Researcher: How can a nanobody grip a surface that mixes acidic side chains, exposed backbone and hydrophobic patches? Burying polar groups costs energy unless they find partners, while nonpolar ones need a close fit. Our target is a bacterial MqsA family antitoxin from a type II toxin-antitoxin system.

Target sequence: MSDTSQICPICGGKKTKGKTTLSADLGSGVVVVREVEATICSQCGEEWIDDATARKLEDIVNDARVRQLQVEVAAMK

Starting nanobody: QVQLQESGGGLVQAGGSLRLSCAASGTISFNYRTGWYRQAPGKQREWVAGINSNGNIYYADFVKGRFTISRDNAKNTVFLQMNSLKPEDTAVYYCNRRSVLYSDDDAPWGKGTQVTVSS

Predicted structure:
């Protein structure tokens, strides 16, 4: 029984788990988060990030904005 | 909360050029992947091009070097430069950040921007 969750619905290519780096340009500063878990299609590059990870990312950027950080580089757990 | 709006479409003769814009509004966060898609009447929506969070760029085979995707992070805008347009490029063009929409695969598409290429 094949697991079609590994097939990219955009292009039919293979989705694999991987890690990516995200950045946010806040105007007043930049936040970079490394080692973000994502599912990535090897053919079209489509990236999926689950809800829990996305919420952590929003918390990081909101905290940086409130603290007026000019540059922050973090690693996702 | 982030809303994407497409613009830049129009009527152009074959061989001409158009530059589409995908502008984000609302609270701006990370540079998630942005993709361009198109749908002609009676056809399924198809992927055209994408620019990933890490800046990697992908094109569908039918683009064949005619389109260029780019991103201006300061304005949180993604562009699709379309050159050497052909009548078969006629479609409504959409941009979307499907990877940002967490687990909701039914994320709403915008209204798109009509591109019409006359022969």
């Amino acid at each position: 029984m094949s697991d079609t969750s590994q097939i990219c619905p955009i292009c039919g290519g293979k989705k694999t788990k991987g890690k990516t780096t995200l950045s946010a340009d806040l105007g007043s500063g930049v936040v970079v988060v490394r080692e973000v878990e994502a599912t990535i299609c090897s053919q079209c590059g489509e990236e999926w990030i689950d809800d829990a990870t996305a919420r952590k990312l929003e918390d990081i950027v909101n905290d940086a904005r409130v603290r007026q950080l000019q540059v922050e580089v973090a690693a996702m757990k | 909360q982030v809303q994407l709006q497409e613009s830049g479409g129009g009527l152009v003769q074959a061989g001409g050029s158009l530059r589409l814009s995908c502008a984000a509004s609302g609270t701006i966060s990370f540079n998630y992947r942005t993709g361009w898609y198109r749908q002609a009447p009676g056809k399924q929506r198809e992927w055209v091009a994408g620019i990933n969070s890490n800046g990697n760029i992908y094109y569908a085979d039918f683009v064949k070097g005619r389109f260029t995707i780019s991103r201006d992070n300061a304005k949180n805008t993604v562009f699709l430069q379309m050159n050497s347009l052909k009548p078969e490029d006629t479609a409504v063009y959409y941009c979307n950040r499907r990877s940002v929409l967490y687990s909701d695969d039914d994320a709403p598409w915008g209204k798109g921007t009509q591109v019409t290429v006359s022969s």

Modeller: All structures and binding effects here come from computational prediction, not laboratory measurement. Numbering runs sequentially along each chain, without an antibody scheme.

Researcher: Do R33Y in CDR1, with N52Q and Y58F in CDR2, improve complementarity with the target?

Modeller: Yes, predicted binding improves, and this variant becomes the reference for further mutations. Tyr33 gives up arginine's salt bridge to target Glu46 but keeps a hydrogen bond to the Cys44 backbone and lies against Cys44, Gly45 and Glu46. Gln52 preserves a bond to the target's Gly45 backbone, and Phe58 covers Cys44 and Gly45. No single mutation can take the credit here.

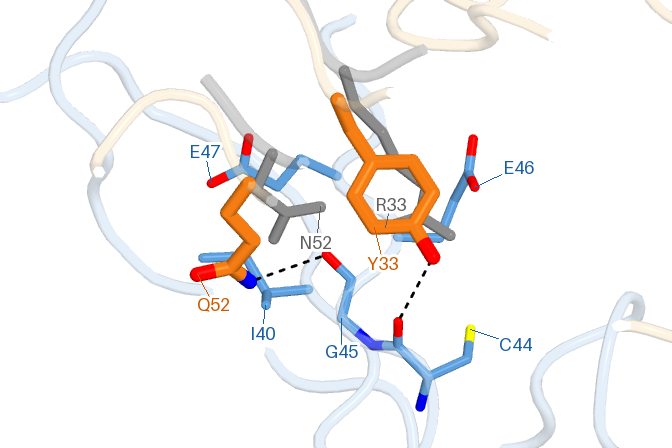
R33Y and N52Q beside target Cys44 to Glu47, with old side chains gray, new ones orange and target residues blue. Here and below, any dashes link polar atoms that lie close in one sampled model; a bond that most other predictions lack is treated as absent in the text.

Researcher: Would you expect F30M, in CDR1, to destabilise the complex?

Modeller: Yes, it is predicted to be less stable. Phe30 rests on a hydrophobic target patch including Leu22, Val33, Leu57 and Val61. Methionine finds no lasting contact, and binder Asn31 loses its backbone pairing with target Ser23. A flexible chain probably fills this patch less well than a ring.

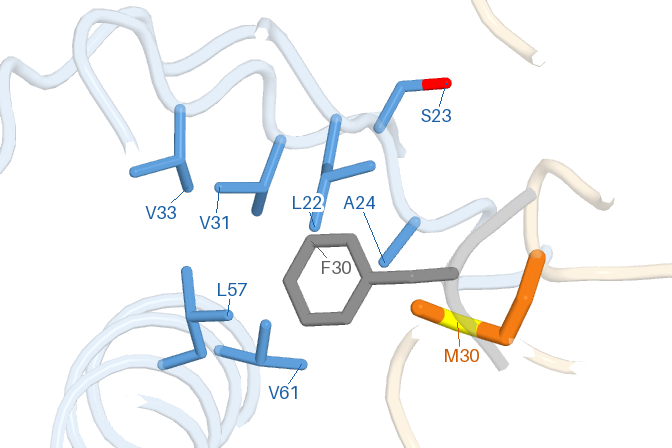
F30M near target Leu22, Val33, Leu57 and Val61.

Researcher: Does Y102P, in CDR3, compromise binding?

Modeller: No, it is a predicted improvement and is carried forward. Tyrosine only grazes target Asp51, whereas proline nestles against Ile49, Asp50, Asp51 and Ala54. Binder Val100 gains backbone pairing with target Ile49, which binder Leu101 now touches, although Asn31 loses bonds to target Ser23. Proline's rigidity may hold the loop in a suitable shape.

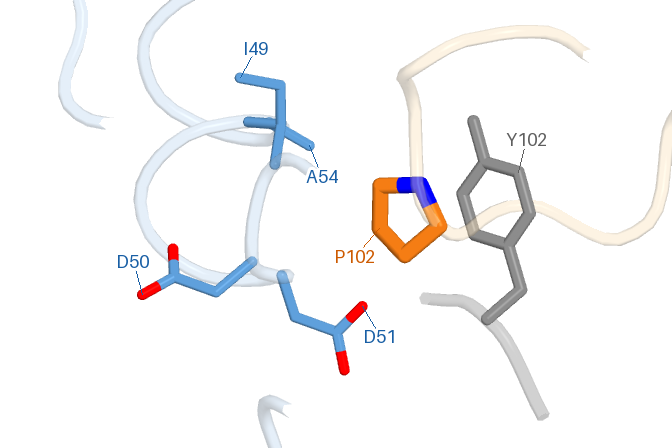
Y102P near target Ile49, Asp50, Asp51 and Ala54.

Researcher: Is the F58I variant tighter or looser than the reference?

Modeller: Much looser, by prediction. Isoleucine only brushes the target loop that Phe58 covers, and binder Trp47 and Leu101 lose contact with target Ile10 and Ile49, respectively. A flat ring probably suits the exposed backbone at target Gly45 better than a branched chain.

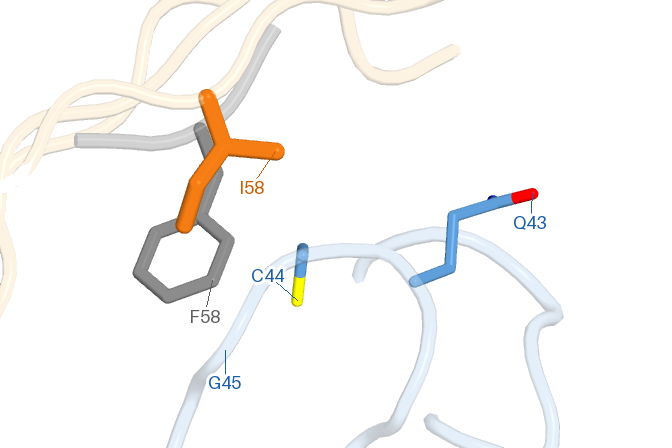
F58I beside target Gln43, Cys44 and Gly45.

Researcher: With Y33S, does the binder hold on any differently?

Modeller: Yes, its modelled hold is far weaker. Serine bonds to the target's Glu47 backbone, but tyrosine's bond to Cys44 and its packing along that loop vanish, and the binder shifts. Serine seems too small to replace that surface.

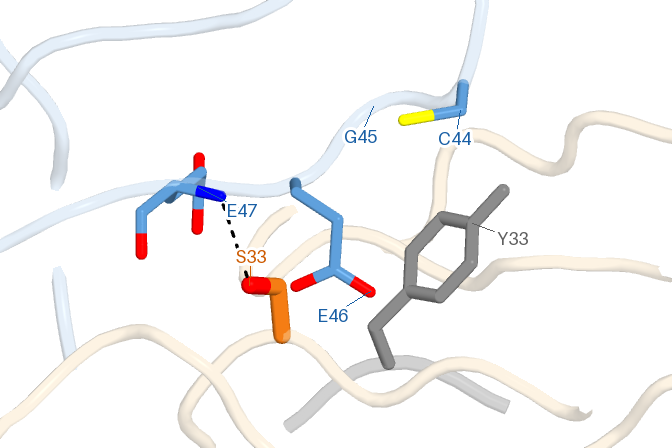
Y33S beside target Cys44 to Glu47.

Researcher: How would you class R98G, in CDR3: stronger, weaker or unchanged?

Modeller: Far weaker in the prediction. Arg98 forms a salt bridge with target Glu46, bonds to the Glu47 backbone and leans on Trp48. Glycine has no side chain for these jobs, a plausible cause, though the variant cannot be placed reliably.

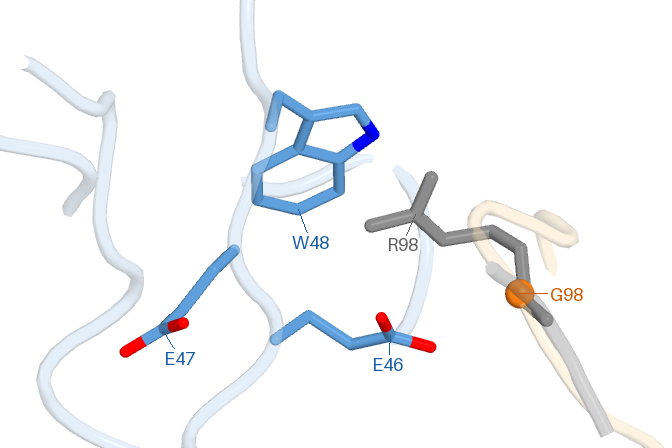
R98G laid onto the reference pose, near target Glu46, Glu47 and Trp48.

Researcher: Does F58N make the interface fit better?

Modeller: No, predicted binding worsens sharply. Asparagine touches target Gln43 and Cys44 but leaves Gly45, and binder Leu101 loses target Ile49. A small polar amide appears a poor substitute for the ring.

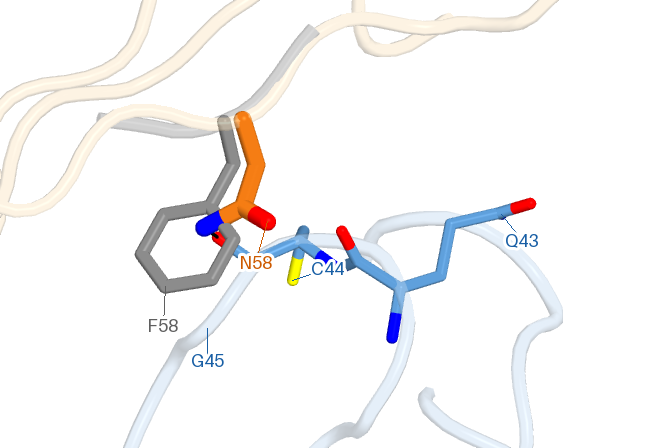
F58N beside target Gln43, Cys44 and Gly45.

Researcher: Would F58M destabilise the complex?

Modeller: Yes, a large loss of stability is expected. Methionine touches target Cys44 and Gly45 just as phenylalanine does, and only binder Leu101's contact with target Ile49 disappears. The contacts hardly explain so large a drop; ring shape may matter beyond hydrophobicity.

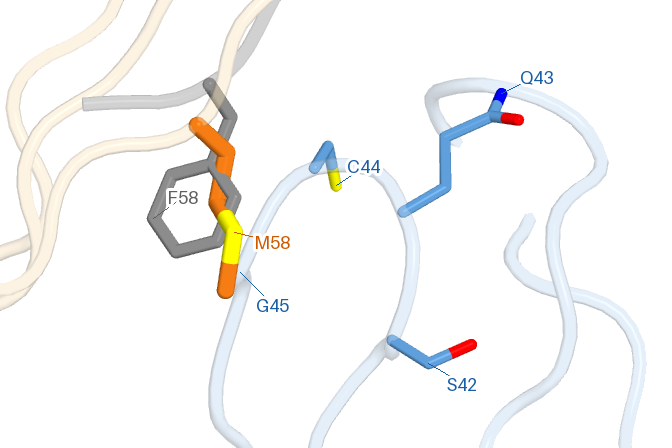
F58M beside target Ser42 to Gly45.

Researcher: Do Y33S, Q52E and R98K together compromise binding?

Modeller: Yes, severely, as modelled. They replace three side chains that bond to the target backbone at Cys44, Gly45 and Glu47, and Q52E adds negative charge near an acidic stretch. No dependable pose emerges, so blame cannot be divided, though Y33S is harmful alone.

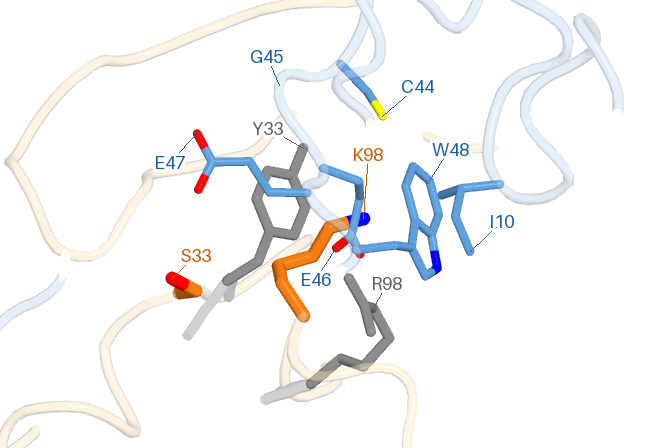
R98K and Y33S laid onto the reference pose, near target Ile10 and Cys44 to Trp48.

Researcher: Is a variant with Y33F, L101A and P102D tighter or looser?

Modeller: It is predicted to be far looser. Y33F removes the hydroxyl available to target Cys44, L101A trims a side chain touching target Ile49, and P102D puts an acid where proline meets target Asp50 and Asp51. Any could contribute, but the variant's placement is too uncertain to tell.

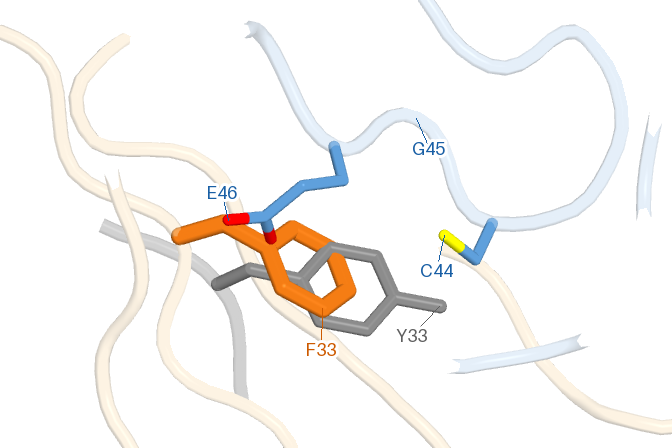
Y33F beside target Cys44, Gly45 and Glu46.

Researcher: Does the reversion Q52N change the binder's grip?

Modeller: Yes, the computed grip loosens greatly. Gln52 bonds to the target's Gly45 backbone, while asparagine, one methylene shorter, only skims Gly45 and Glu47. Binder Asn31 rearranges its contacts and Ser53 gains a bond to target Glu47, without compensating. Reach seems important in this setting.

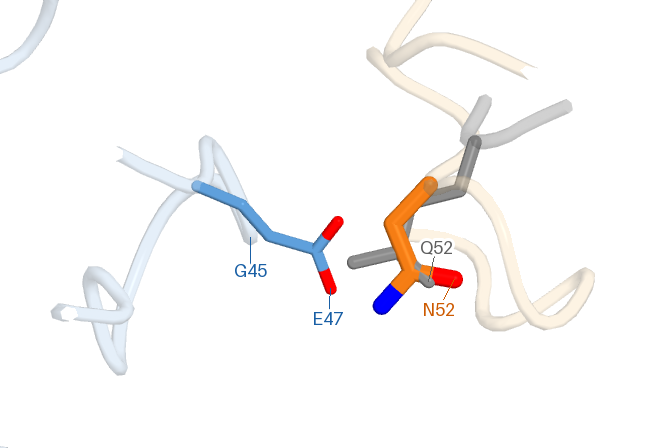
Q52N near target Gly45 and Glu47.

Researcher: Where does F30W fall: stronger, weaker or unchanged?

Modeller: Stronger, by prediction, and it becomes the reference. Phe30 at this stage touches target Leu22, Ala24 and Val61; tryptophan keeps these and adds Ser23, Val33 and Leu57. The larger ring probably fills the patch better, outweighing binder Leu101's lost contact with target Ile49.

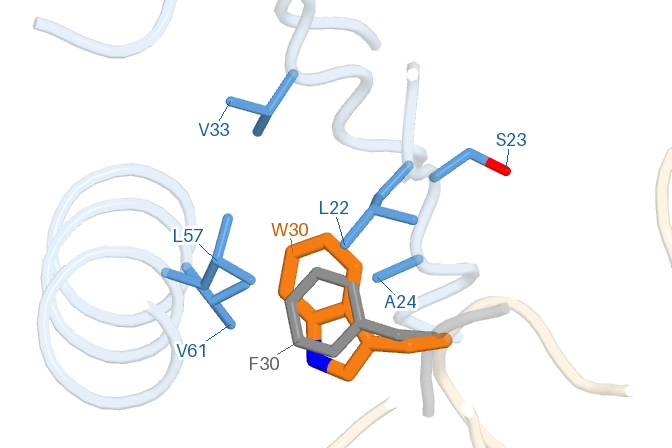
F30W near target Leu22, Val33, Leu57 and Val61.

Researcher: Does N54Y, in CDR2, improve complementarity?

Modeller: No, predicted binding is much worse. Asn54 has no persistent target contact, and tyrosine scarcely reaches target Thr20 and Thr21. Binder Gln52 and Arg98 even gain packing, so the contacts leave this result unexplained.

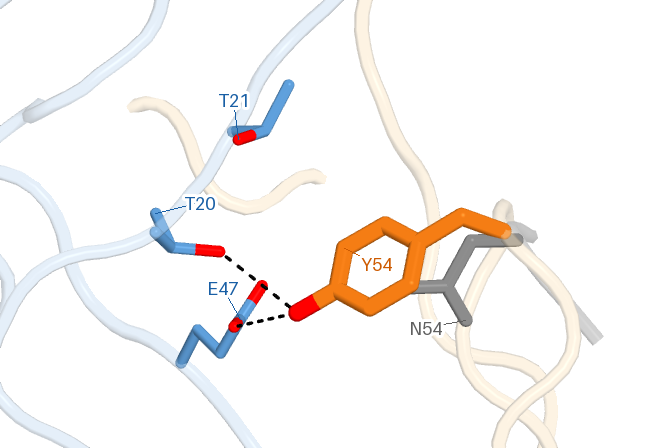
N54Y near target Thr20, Thr21 and Glu47.

Researcher: Would you expect Y33R, I57T and P102Y together to destabilise the complex?

Modeller: Yes, the modelled complex is far less stable. Arg33 forms a salt bridge with target Glu47 but lacks the Cys44 bond, Tyr102 retains only target Ala54 among proline's partners, and the binder moves. Position 57, in CDR2, makes no steady contact either way. The two reversions are plausible causes, but neither is isolated here.

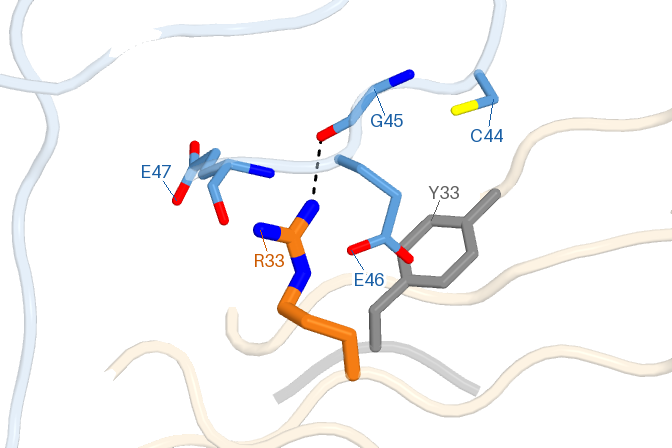
Y33R beside target Cys44 to Glu47.

Researcher: Does combining S29H, W30V and F58N compromise binding?

Modeller: Yes, predicted binding suffers greatly. In CDR1, His29 turns serine's glancing contact into backbone pairing with target Asp25, but Val30 reaches only target Leu22. Asn58 touches only target Cys44. Losing two aromatic surfaces probably outweighs the new bond, and F58N is damaging by itself.

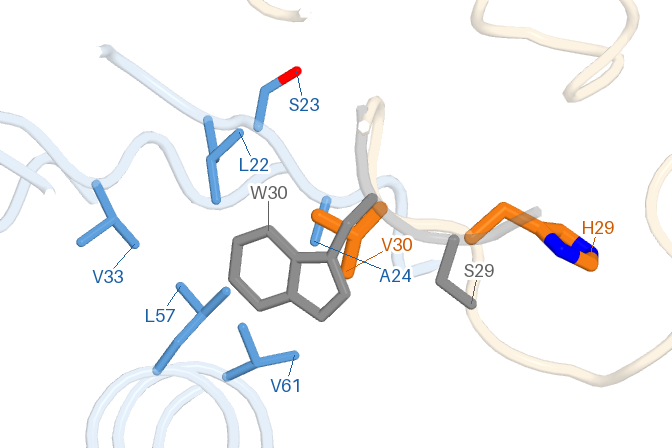
W30V and S29H near target Leu22, Ala24, Leu57 and Val61.

Researcher: Is the I28F variant tighter or looser?

Modeller: Neither; its predicted affinity roughly matches the reference, which stays as it is. Neither side chain at this CDR1 position engages the target consistently, so the ring apparently has little to add.

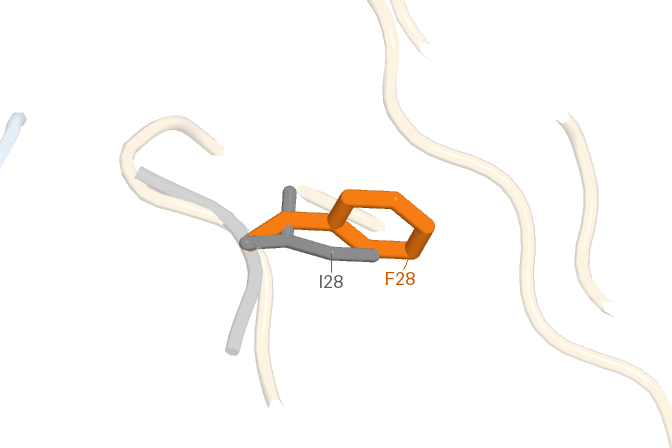
I28F, with no target residue close enough to draw.

Researcher: Which design comes out best overall?

Modeller: The one carrying F30W, R33Y, N52Q, Y58F and Y102P, which is predicted to bind far better than the starting nanobody, with a confidently modelled interface.

Final sequence: QVQLQESGGGLVQAGGSLRLSCAASGTISWNYYTGWYRQAPGKQREWVAGIQSNGNIFYADFVKGRFTISRDNAKNTVFLQMNSLKPEDTAVYYCNRRSVLPSDDDAPWGKGTQVTVSS

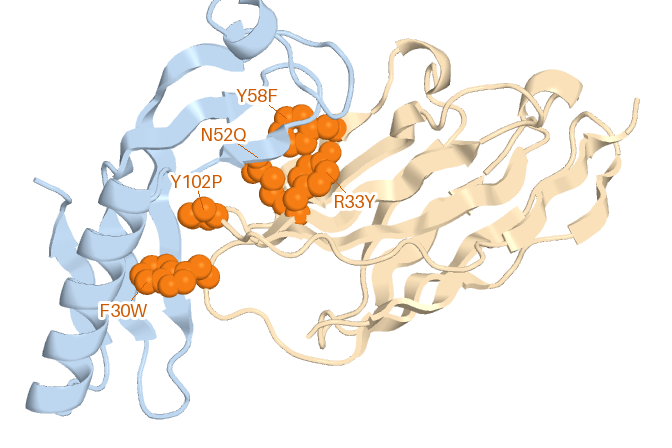
The final complex, with the target pale blue, the binder pale orange and side chains differing from the start as orange spheres.

Researcher: What does this target want from a binder?

Modeller: The predictions favor a large aromatic at binder position 30, with tryptophan the best tried, against target Leu22, Val33, Leu57 and Val61. Around target Cys44 and Gly45, they favor flat rings and backbone hydrogen bonds: the binder's Tyr33 supplies both, Phe58 a ring and Gln52 an amide with enough reach. Framework Tyr37 and Trp47 cover target Ile10.

In CDR3, they favor Arg98 opposite target Glu46, and Pro102 against target Ile49 to Asp51 and Ala54, with binder Val100 pairing its backbone with target Ile49. They argue against non-aromatic replacements at binder positions 30, 33 and 58, shortening Gln52, stripping Arg98 of its side chain, and placing tyrosine at 54 or 102.